Nanobody substitutions against a plant HMA domain

The target is a heavy-metal-associated (HMA) domain-containing protein from Pentapetalae, a large group of flowering plants; the sequence may cover just one domain of it.

Target sequence: MANVVELKVGLHCDECIKKILRAIKKIEDIETYDIDKQLSKVTVTGNVTTEEVIKVIHKVGKQASNWGQQEPSADNCYSYSV

Starting nanobody, 123 residues: QVQLVESGGGLVQAGGSLRLSCAASESISSFPTMGWFRQAPGPEREFVATIDTRFDFIYYRNSVKGRFTISRDNAKNTVYLQMNNMKPEDTAVYYCAASDRSYLIGSRYFDYWGQGTQVTVSS

Modelled complex:
């Protein structure tokens, strides 16, 4: 089933966008993609998961997080491993 | 309103080549993304190739990589799809499309479509 993956990614310059495009080329099961520089938003649809897309974006040297994600509260343990 | 007209389709033997052309009624440099889609009997139109102007980013469906080449000629207002080493599974109606947005490969993001040209690959 196709999933919609929406991520916040720094897209302040053309080099940032080129890195995201290189990441997208590594993902084989993409149905669509959209890069919105103004919103700092990358959307990918297809037989992919949020984890897979984030991993590929990290490999090109960019940080990515879920779109609209708020700062974790101290109680939420969002920084799980430490 | 831009109009897109495909040509160059036809019957070809497996292993053969065809070149599709998409003539636009307006300057194609006005469209950040242009592309080719195809529809075989049955399922929805599937993505084949797109070309973005901002970074010369070209994206191909995996099954056509190395066999198909998308290009454009702004002076002629034409986008091309060179199809080499064709296979029976390439048989479909091929559509040219244009979008007002960059970085898109999904059919729902394309606003302008041609009428299609039939390509048939016999074995």
């Amino acid at each position: 089933m196709a999933n919609v993956v929406e991520l916040k990614v720094g897209l302040h310059c053309d080099e940032c966008i080129k890195k995201i495009l290189r990441a997208i080329k590594k993902i084989e099961d993409i149905e669509t993609y959209d890069i919105d520089k103004q919103l700092s938003k990358v959307t990918v649809t297809g037989n992919v998961t949020t984890e897979e897309v984030i991993k590929v974006i990290h490999k090109v040297g960019k940080q990515a997080s879920n779109w609209g994600q708020q700062e974790p509260s101290a109680d939420n343990c969002y920084s799980y491993s430490v | 309103q831009v109009q897109l007209v495909e040509s160059g389709g036809g019957l070809v033997q497996a292993g053969g080549s065809l070149r599709l052309s998409c003539a636009a009624s307006e300057s194609i440099s006005s469209f950040p993304t242009m592309g080719w889609f195809r529809q075989a009997p049955g399922p929805e139109r599937e993505f084949v190739a797109t070309i973005d102007t901002r970074f010369d980013f070209i994206y191909y469906r995996n099954s056509v990589k190395g066999r198909f080449t998308i290009s454009r000629d702004n002076a002629k207002n034409t986008v091309y799809l060179q199809m080499n080493n064709m296979k029976p599974e390439d048989t479909a109606v091929y559509y040219c499309a244009a979008s007002d947005r960059s970085y898109l490969i999904g059919s729902r993001y394309f606003d302008y479509w041609g009428q299609g040209t039939q390509v048939t690959v016999s074995s």

The site includes helical target residues such as Ile17, Leu21 and Lys25, a loop from Glu28 to Ile30, and a strand from Glu31 to Asp34. All structures and binding effects here come from computation, not measurement.

Substitutions are always in the nanobody, which is numbered sequentially rather than by an antibody scheme. Each mutant is made from and compared with the reference, the best design so far. At first that is the starting nanobody, which the model cannot place on the target with confidence.

What does Phe55→Tyr/Tyr103→Ile, in CDR2 and CDR3, do?

Result: The mutant is more likely to bind, by the model, and becomes the reference. A defined pose appears, with Tyr55 against the target's helical Ile17 and Leu21, and Ile103 against the target's Thr32. Tyrosine keeps a ring for that greasy helix surface, while the more compact isoleucine may fit better beside the strand. The substitutions come together, so neither can take the credit alone.

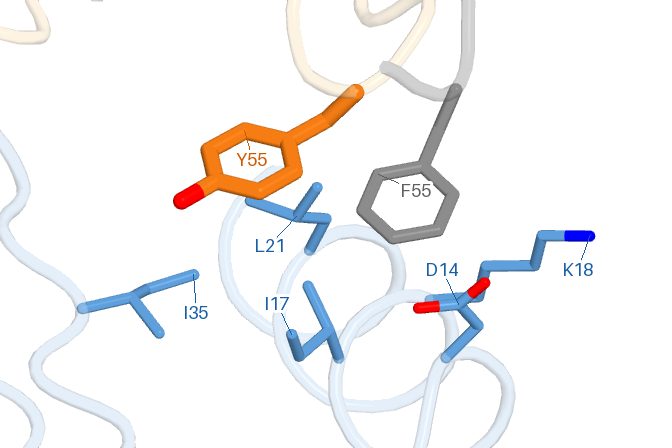
Phe55→Tyr near the target's Ile17, Leu21 and Ile35, with the old side chain gray, the new one orange and target residues blue. Dashes in these pictures mark polar contacts in a single prediction; the text counts only contacts that most of the models share.

How does Leu104→Tyr in CDR3 fare?

Result: Predicted affinity falls, and the reference stays. Leu104 rests against the target's Ile30 and makes a backbone-to-backbone hydrogen bond with its Glu31. With tyrosine, no reliable pose is found. The larger, rigid ring may not fit where the backbones meet so closely.

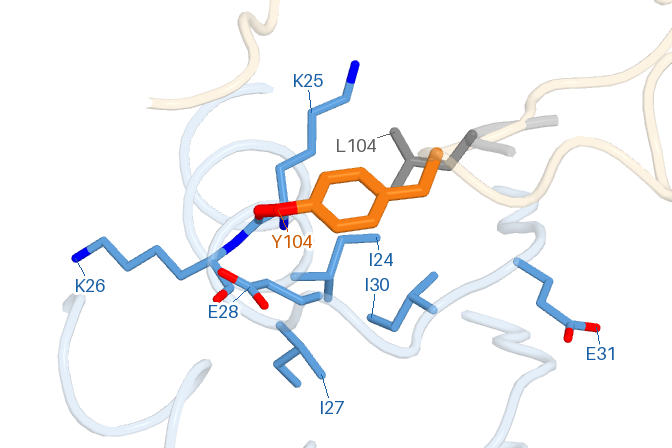
Leu104→Tyr among the target's Ile24, Lys25, Ile30 and Glu31.

What about Leu104→Asn?

Result: This is a poorer predicted binder and is set aside. Again the pose becomes uncertain. Asparagine is close to leucine in size but polar, a poor partner for the target's Ile30. Together with tyrosine, it suggests that both shape and hydrophobicity matter here.

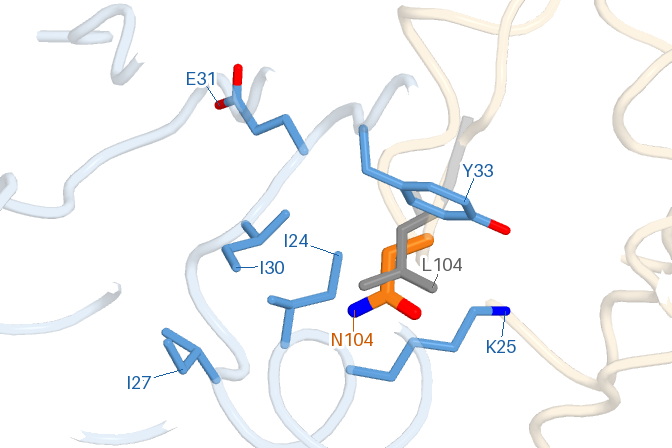
Leu104→Asn near the target's Ile24, Ile30, Glu31 and Tyr33.

What happens with Ile105→Lys in CDR3?

Result: The substitution is expected to help and is carried forward. Ile105 leans on the target's Glu31 and hydrogen-bonds to it backbone to backbone. Lysine keeps that bond and adds one to the backbone of the target's Glu28. A long side chain with a positive tip plausibly suits this acidic loop.

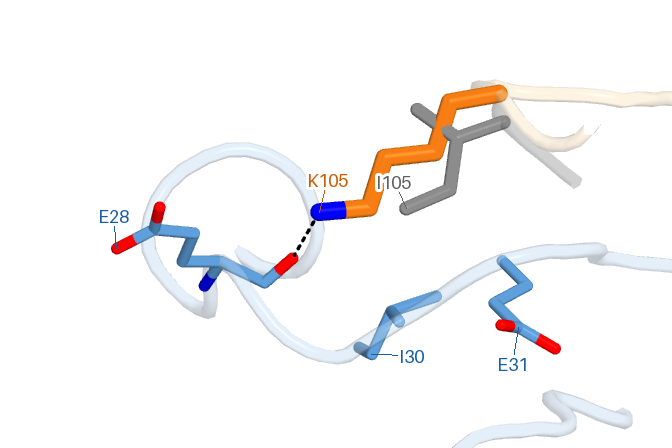
Ile105→Lys beside the target's Glu28, Ile30 and Glu31.

Does Phe57→Leu in CDR2 make a difference?

Result: Predicted affinity is about the same, so the reference keeps phenylalanine. Phe57 lies against the target's Leu21 and Lys25. Leucine touches both, and the target's Tyr33 as well. An aromatic ring appears unnecessary here.

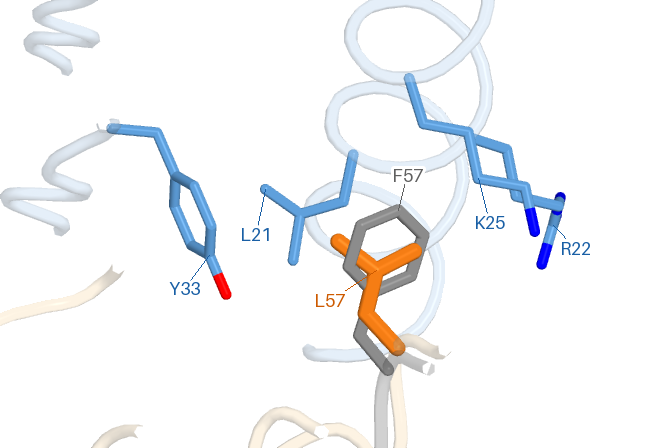
Phe57→Leu near the target's Leu21, Lys25 and Tyr33.

What is the effect of Arg108→Ile in CDR3?

Result: By the model, the mutant is less likely to bind, and it is dropped. Arg108 forms a salt bridge with the target's Glu31. Isoleucine cannot pair with a carboxylate, and the mutant has no dependable pose, suggesting that the charge pair helps anchor CDR3.

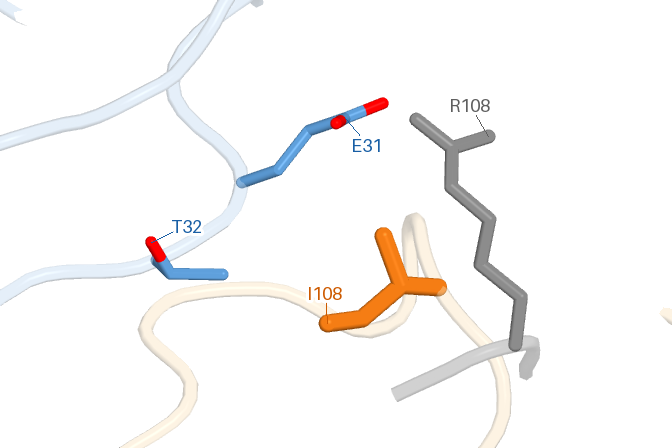
Arg108→Ile, laid onto the reference's pose, with the target's Glu31 and Thr32.

How does Lys105→Ala compare?

Result: It is expected to hurt, and lysine stays. Alanine only grazes the target's Glu31, and the hydrogen bonds to the backbones of that residue and the target's Glu28 are gone. Since isoleucine also holds the Glu31 bond, a sizeable side chain may steady the backbone here, with lysine adding polar reach.

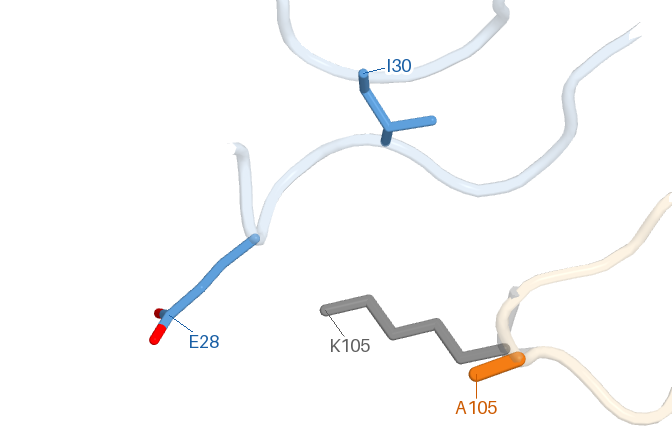
Lys105→Ala near the target's Glu28 and Ile30.

What follows from Asp52→Trp/Tyr59→Asp in CDR2?

Result: Predicted affinity falls sharply, and neither substitution is kept. In the reference, Asp52 hydrogen-bonds to the target's Tyr33 and Tyr59 lies along the target's Lys25. The mutant cannot be placed with confidence. Tryptophan may crowd a polar contact, and aspartate offers little packing surface, but their effects cannot be separated.

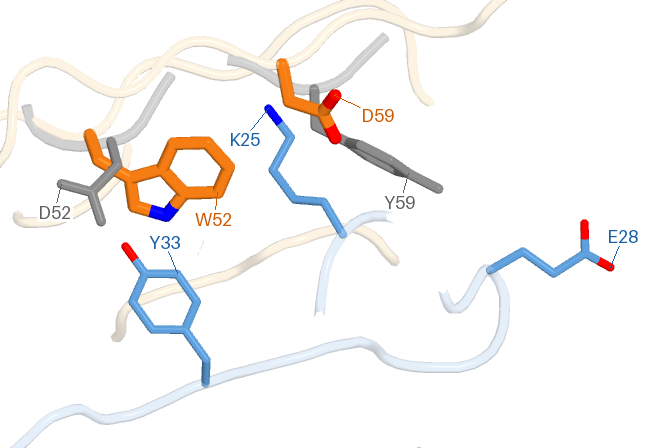
Asp52→Trp/Tyr59→Asp with the target's Lys25, Glu28 and Tyr33.

What does Tyr109→Val in CDR3 bring?

Result: The mutant is a poorer predicted binder, so tyrosine remains. Tyr109 covers the target's Glu31 and Thr32 and hydrogen-bonds to the glutamate. Valine, short and without a hydroxyl, just brushes that threonine. Both reach and polarity probably count on this face of the strand.

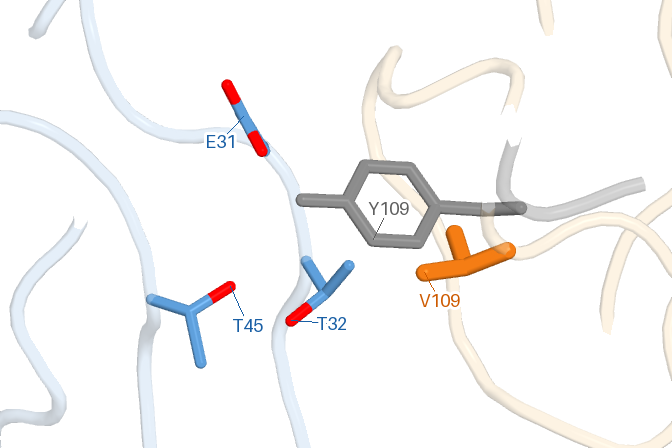
Tyr109→Val near the target's Glu31, Thr32 and Thr45.

And Tyr109→Pro?

Result: The model finds binding less likely, and the reference is unchanged. Proline makes no lasting contact with the target, and the nanobody's Ile103 leaves the target's Thr32. Elsewhere in CDR3, Lys105 gains a salt bridge with the target's Glu28, and Ser107 touches the target's Glu31 and hydrogen-bonds to its backbone. These gains apparently do not make up for the tyrosine.

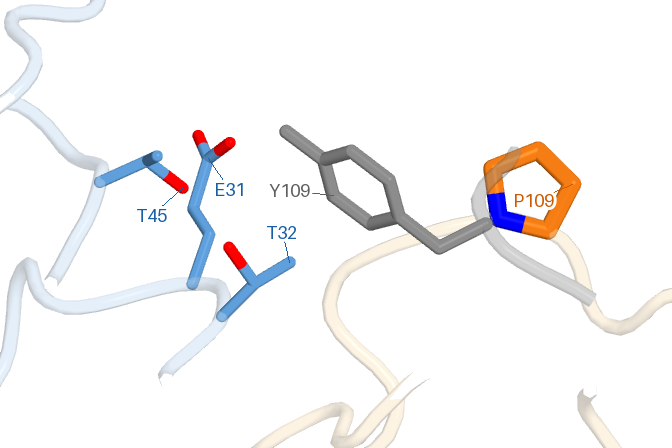
Tyr109→Pro near the target's Glu31, Thr32 and Thr45.

How does Phe57→Asn fare?

Result: Predicted affinity rises, and this mutant becomes the reference. Asparagine keeps phenylalanine's contacts with the target's Leu21 and Lys25, adds the target's Tyr33, and hydrogen-bonds to both Lys25 and Tyr33. Leucine touches the same residues with no predicted gain, so the amide's hydrogen bonds are the likely advantage.

Nearby, the nanobody's Arg54 gains a salt bridge with the target's Asp34. Its Tyr55 shifts off the target's Ile17 to lie against Tyr33 and hydrogen-bond to the backbone of Ile35.

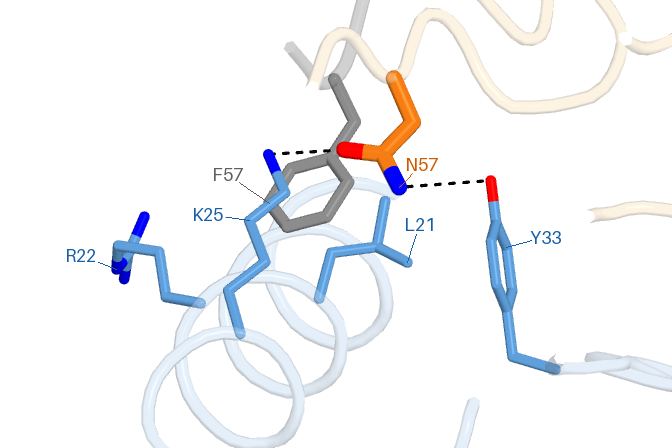
Phe57→Asn near the target's Leu21, Lys25 and Tyr33.

What does Ile58→Thr in CDR2 change?

Result: The mutant is about as likely to bind, by the model, and is not adopted. Either residue hydrogen-bonds to the target's Lys25 through its own backbone, so the side chain seems to matter little. The nanobody's Tyr55 returns to the target's Ile17, giving up Tyr33 and Ile35, and the Arg54 salt bridge disappears, all without an evident cost.

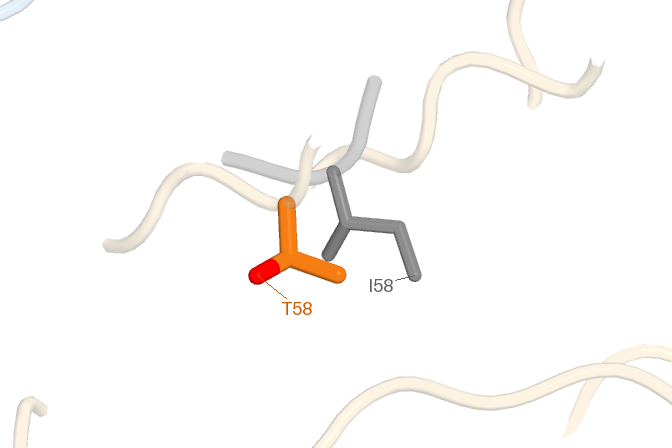
Ile58→Thr, with no target residue close enough to be drawn.

What is the effect of Leu104→Gly?

Result: This is a far poorer predicted binder and is discarded. In the current reference, Leu104 nestles among the target's Ile24, Ile30 and Tyr33 while bonding to the Glu31 backbone. With glycine the pose is no longer reliable, probably because that hydrophobic patch is left uncovered and the loop is more flexible.

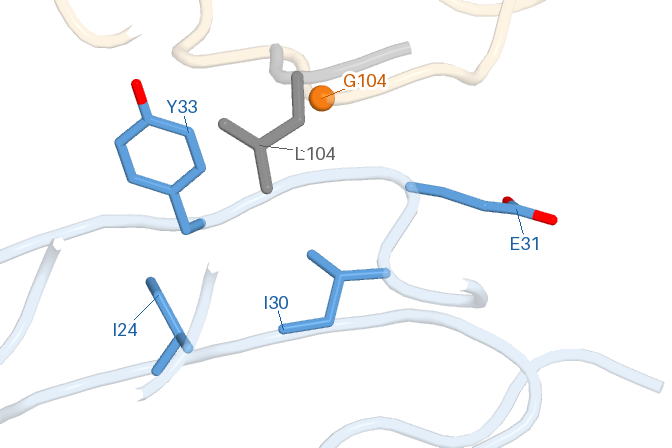
Leu104→Gly with the target's Ile24, Ile30, Glu31 and Tyr33.

Does Ser102→Asn in CDR3 matter?

Result: It is expected to hurt, and serine is retained. Both residues touch the target's Tyr33 and make a backbone-to-backbone hydrogen bond with it. The nanobody's Arg54 and Tyr55 rearrange just as with Ile58→Thr, where the prediction holds steady. The contacts therefore do not explain the decline.

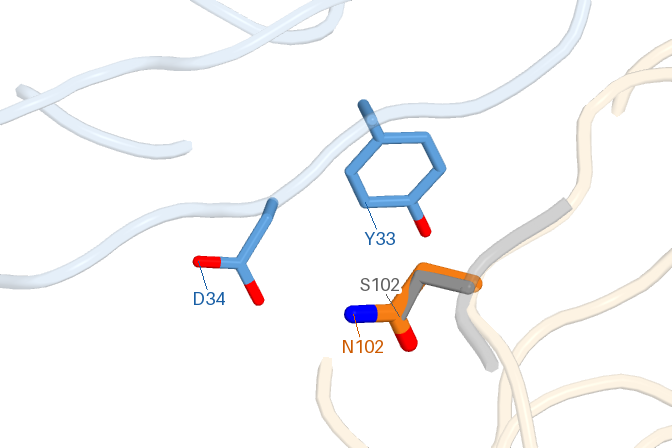
Ser102→Asn beside the target's Tyr33 and Asp34.

What about Tyr59→Glu?

Result: Predicted affinity drops, so the reference stands. Glutamate trades tyrosine's packing against the target's Lys25 for a salt bridge with it. The nanobody's Asn57 loses its hydrogen bond to the target's Tyr33, while Tyr55 regains the target's Ile17. A charge pair that competes with water may be worth less than a ring lying along the lysine.

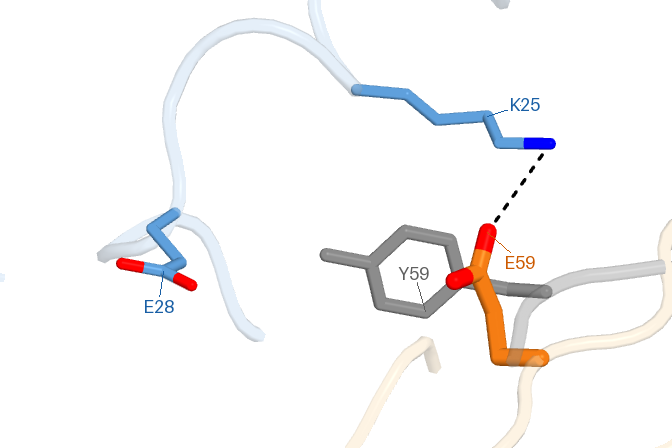
Tyr59→Glu near the target's Lys25 and Glu28.

What happens with Pro32→Lys in CDR1?

Result: The mutant is a better predicted binder and takes over as the reference. Proline has no steady contact with the target, and lysine only skims the target's Asp34. The nanobody's Arg54 loses its salt bridge to that aspartate, and Tyr55 moves from the target's Tyr33 and Ile35 back to Ile17. The contacts do not account for the gain, though a positive charge near the acidic strand, or a freer CDR1, might contribute.

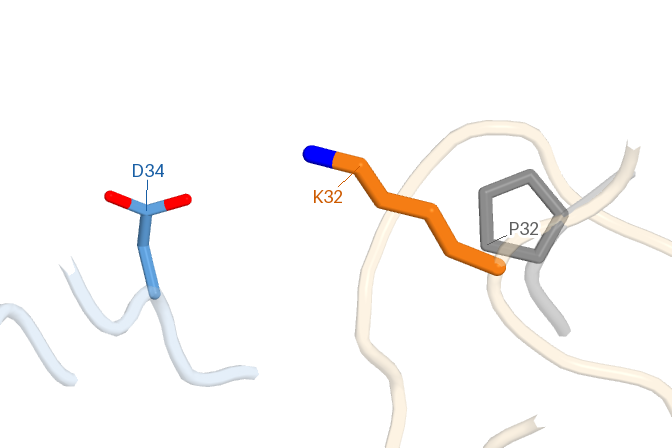
Pro32→Lys near the target's Asp34.

How does Leu104→Gly fare in this reference?

Result: By the model, it is much less likely to bind, and leucine stays. This time a pose survives, along with the backbone hydrogen bond to the target's Glu31, but leucine's packing against the target's Lys25, Ile30 and Tyr33 is gone. The nanobody's Asn57 stops packing against the target's Lys25, and its Lys105 stops packing against Glu31 while gaining a salt bridge with Glu28. Backbone pairing alone appears insufficient at this position.

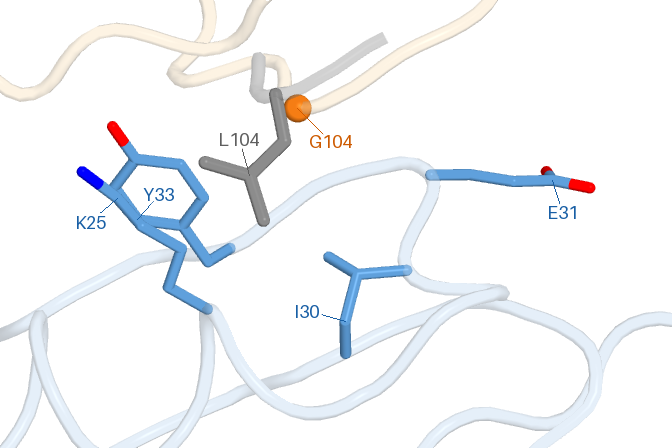
Leu104→Gly with the target's Lys25, Ile30, Glu31 and Tyr33.

The best design overall carries Pro32→Lys/Phe55→Tyr/Phe57→Asn/Tyr103→Ile/Ile105→Lys. It is a far better predicted binder than the start, although confidence in its modelled interface is only moderate.

Final sequence: QVQLVESGGGLVQAGGSLRLSCAASESISSFKTMGWFRQAPGPEREFVATIDTRYDNIYYRNSVKGRFTISRDNAKNTVYLQMNNMKPEDTAVYYCAASDRSILKGSRYFDYWGQGTQVTVSS

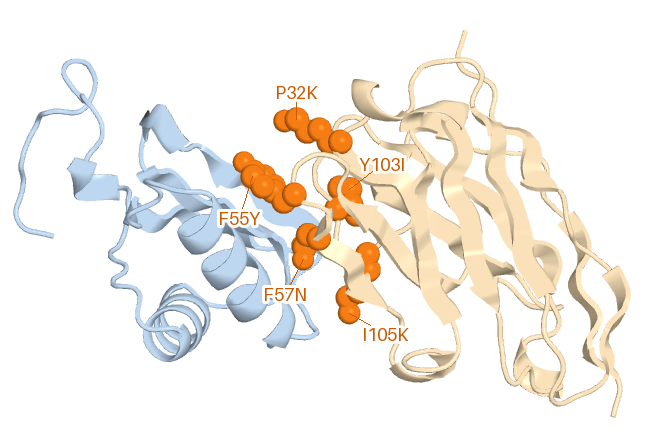
The whole final complex, with the target pale blue, the nanobody pale orange and the side chains that differ from the start as orange spheres.

Along the target's strand, the predictions favor a CDR3 that pairs backbone to backbone, through Ser102 with the target's Tyr33 and through Leu104 and Lys105 with its Glu31. Position 104 wants a medium-sized hydrophobic side chain for the patch around the target's Ile30 and Tyr33. The target's acidic Glu28 and Glu31 suit long, positive or hydrogen-bonding partners, supplied by Lys105, Arg108 and Tyr109. The nanobody's Ile103 and Tyr109 also cover the target's Thr32.

Along the helix, the predictions favor a CDR2 that mixes rings with small polar groups. Tyr55 covers the target's Ile17 and Leu21, Tyr59 lies along its Lys25, Asn57 bridges its Lys25 and Tyr33, and Asp52 also bonds to that tyrosine. Position 58 works through its backbone and tolerates threonine. In CDR1, lysine is preferred to proline at 32, for reasons that remain unclear.

The predictions argue against glycine, asparagine or tyrosine at 104, enlarging Ser102 to asparagine, trimming Lys105 to alanine, and putting nonpolar residues in place of Arg108 or Tyr109. They also disfavor glutamate at 59, and tryptophan at 52 combined with aspartate at 59. On this target, a new salt bridge is not predicted to repay lost packing.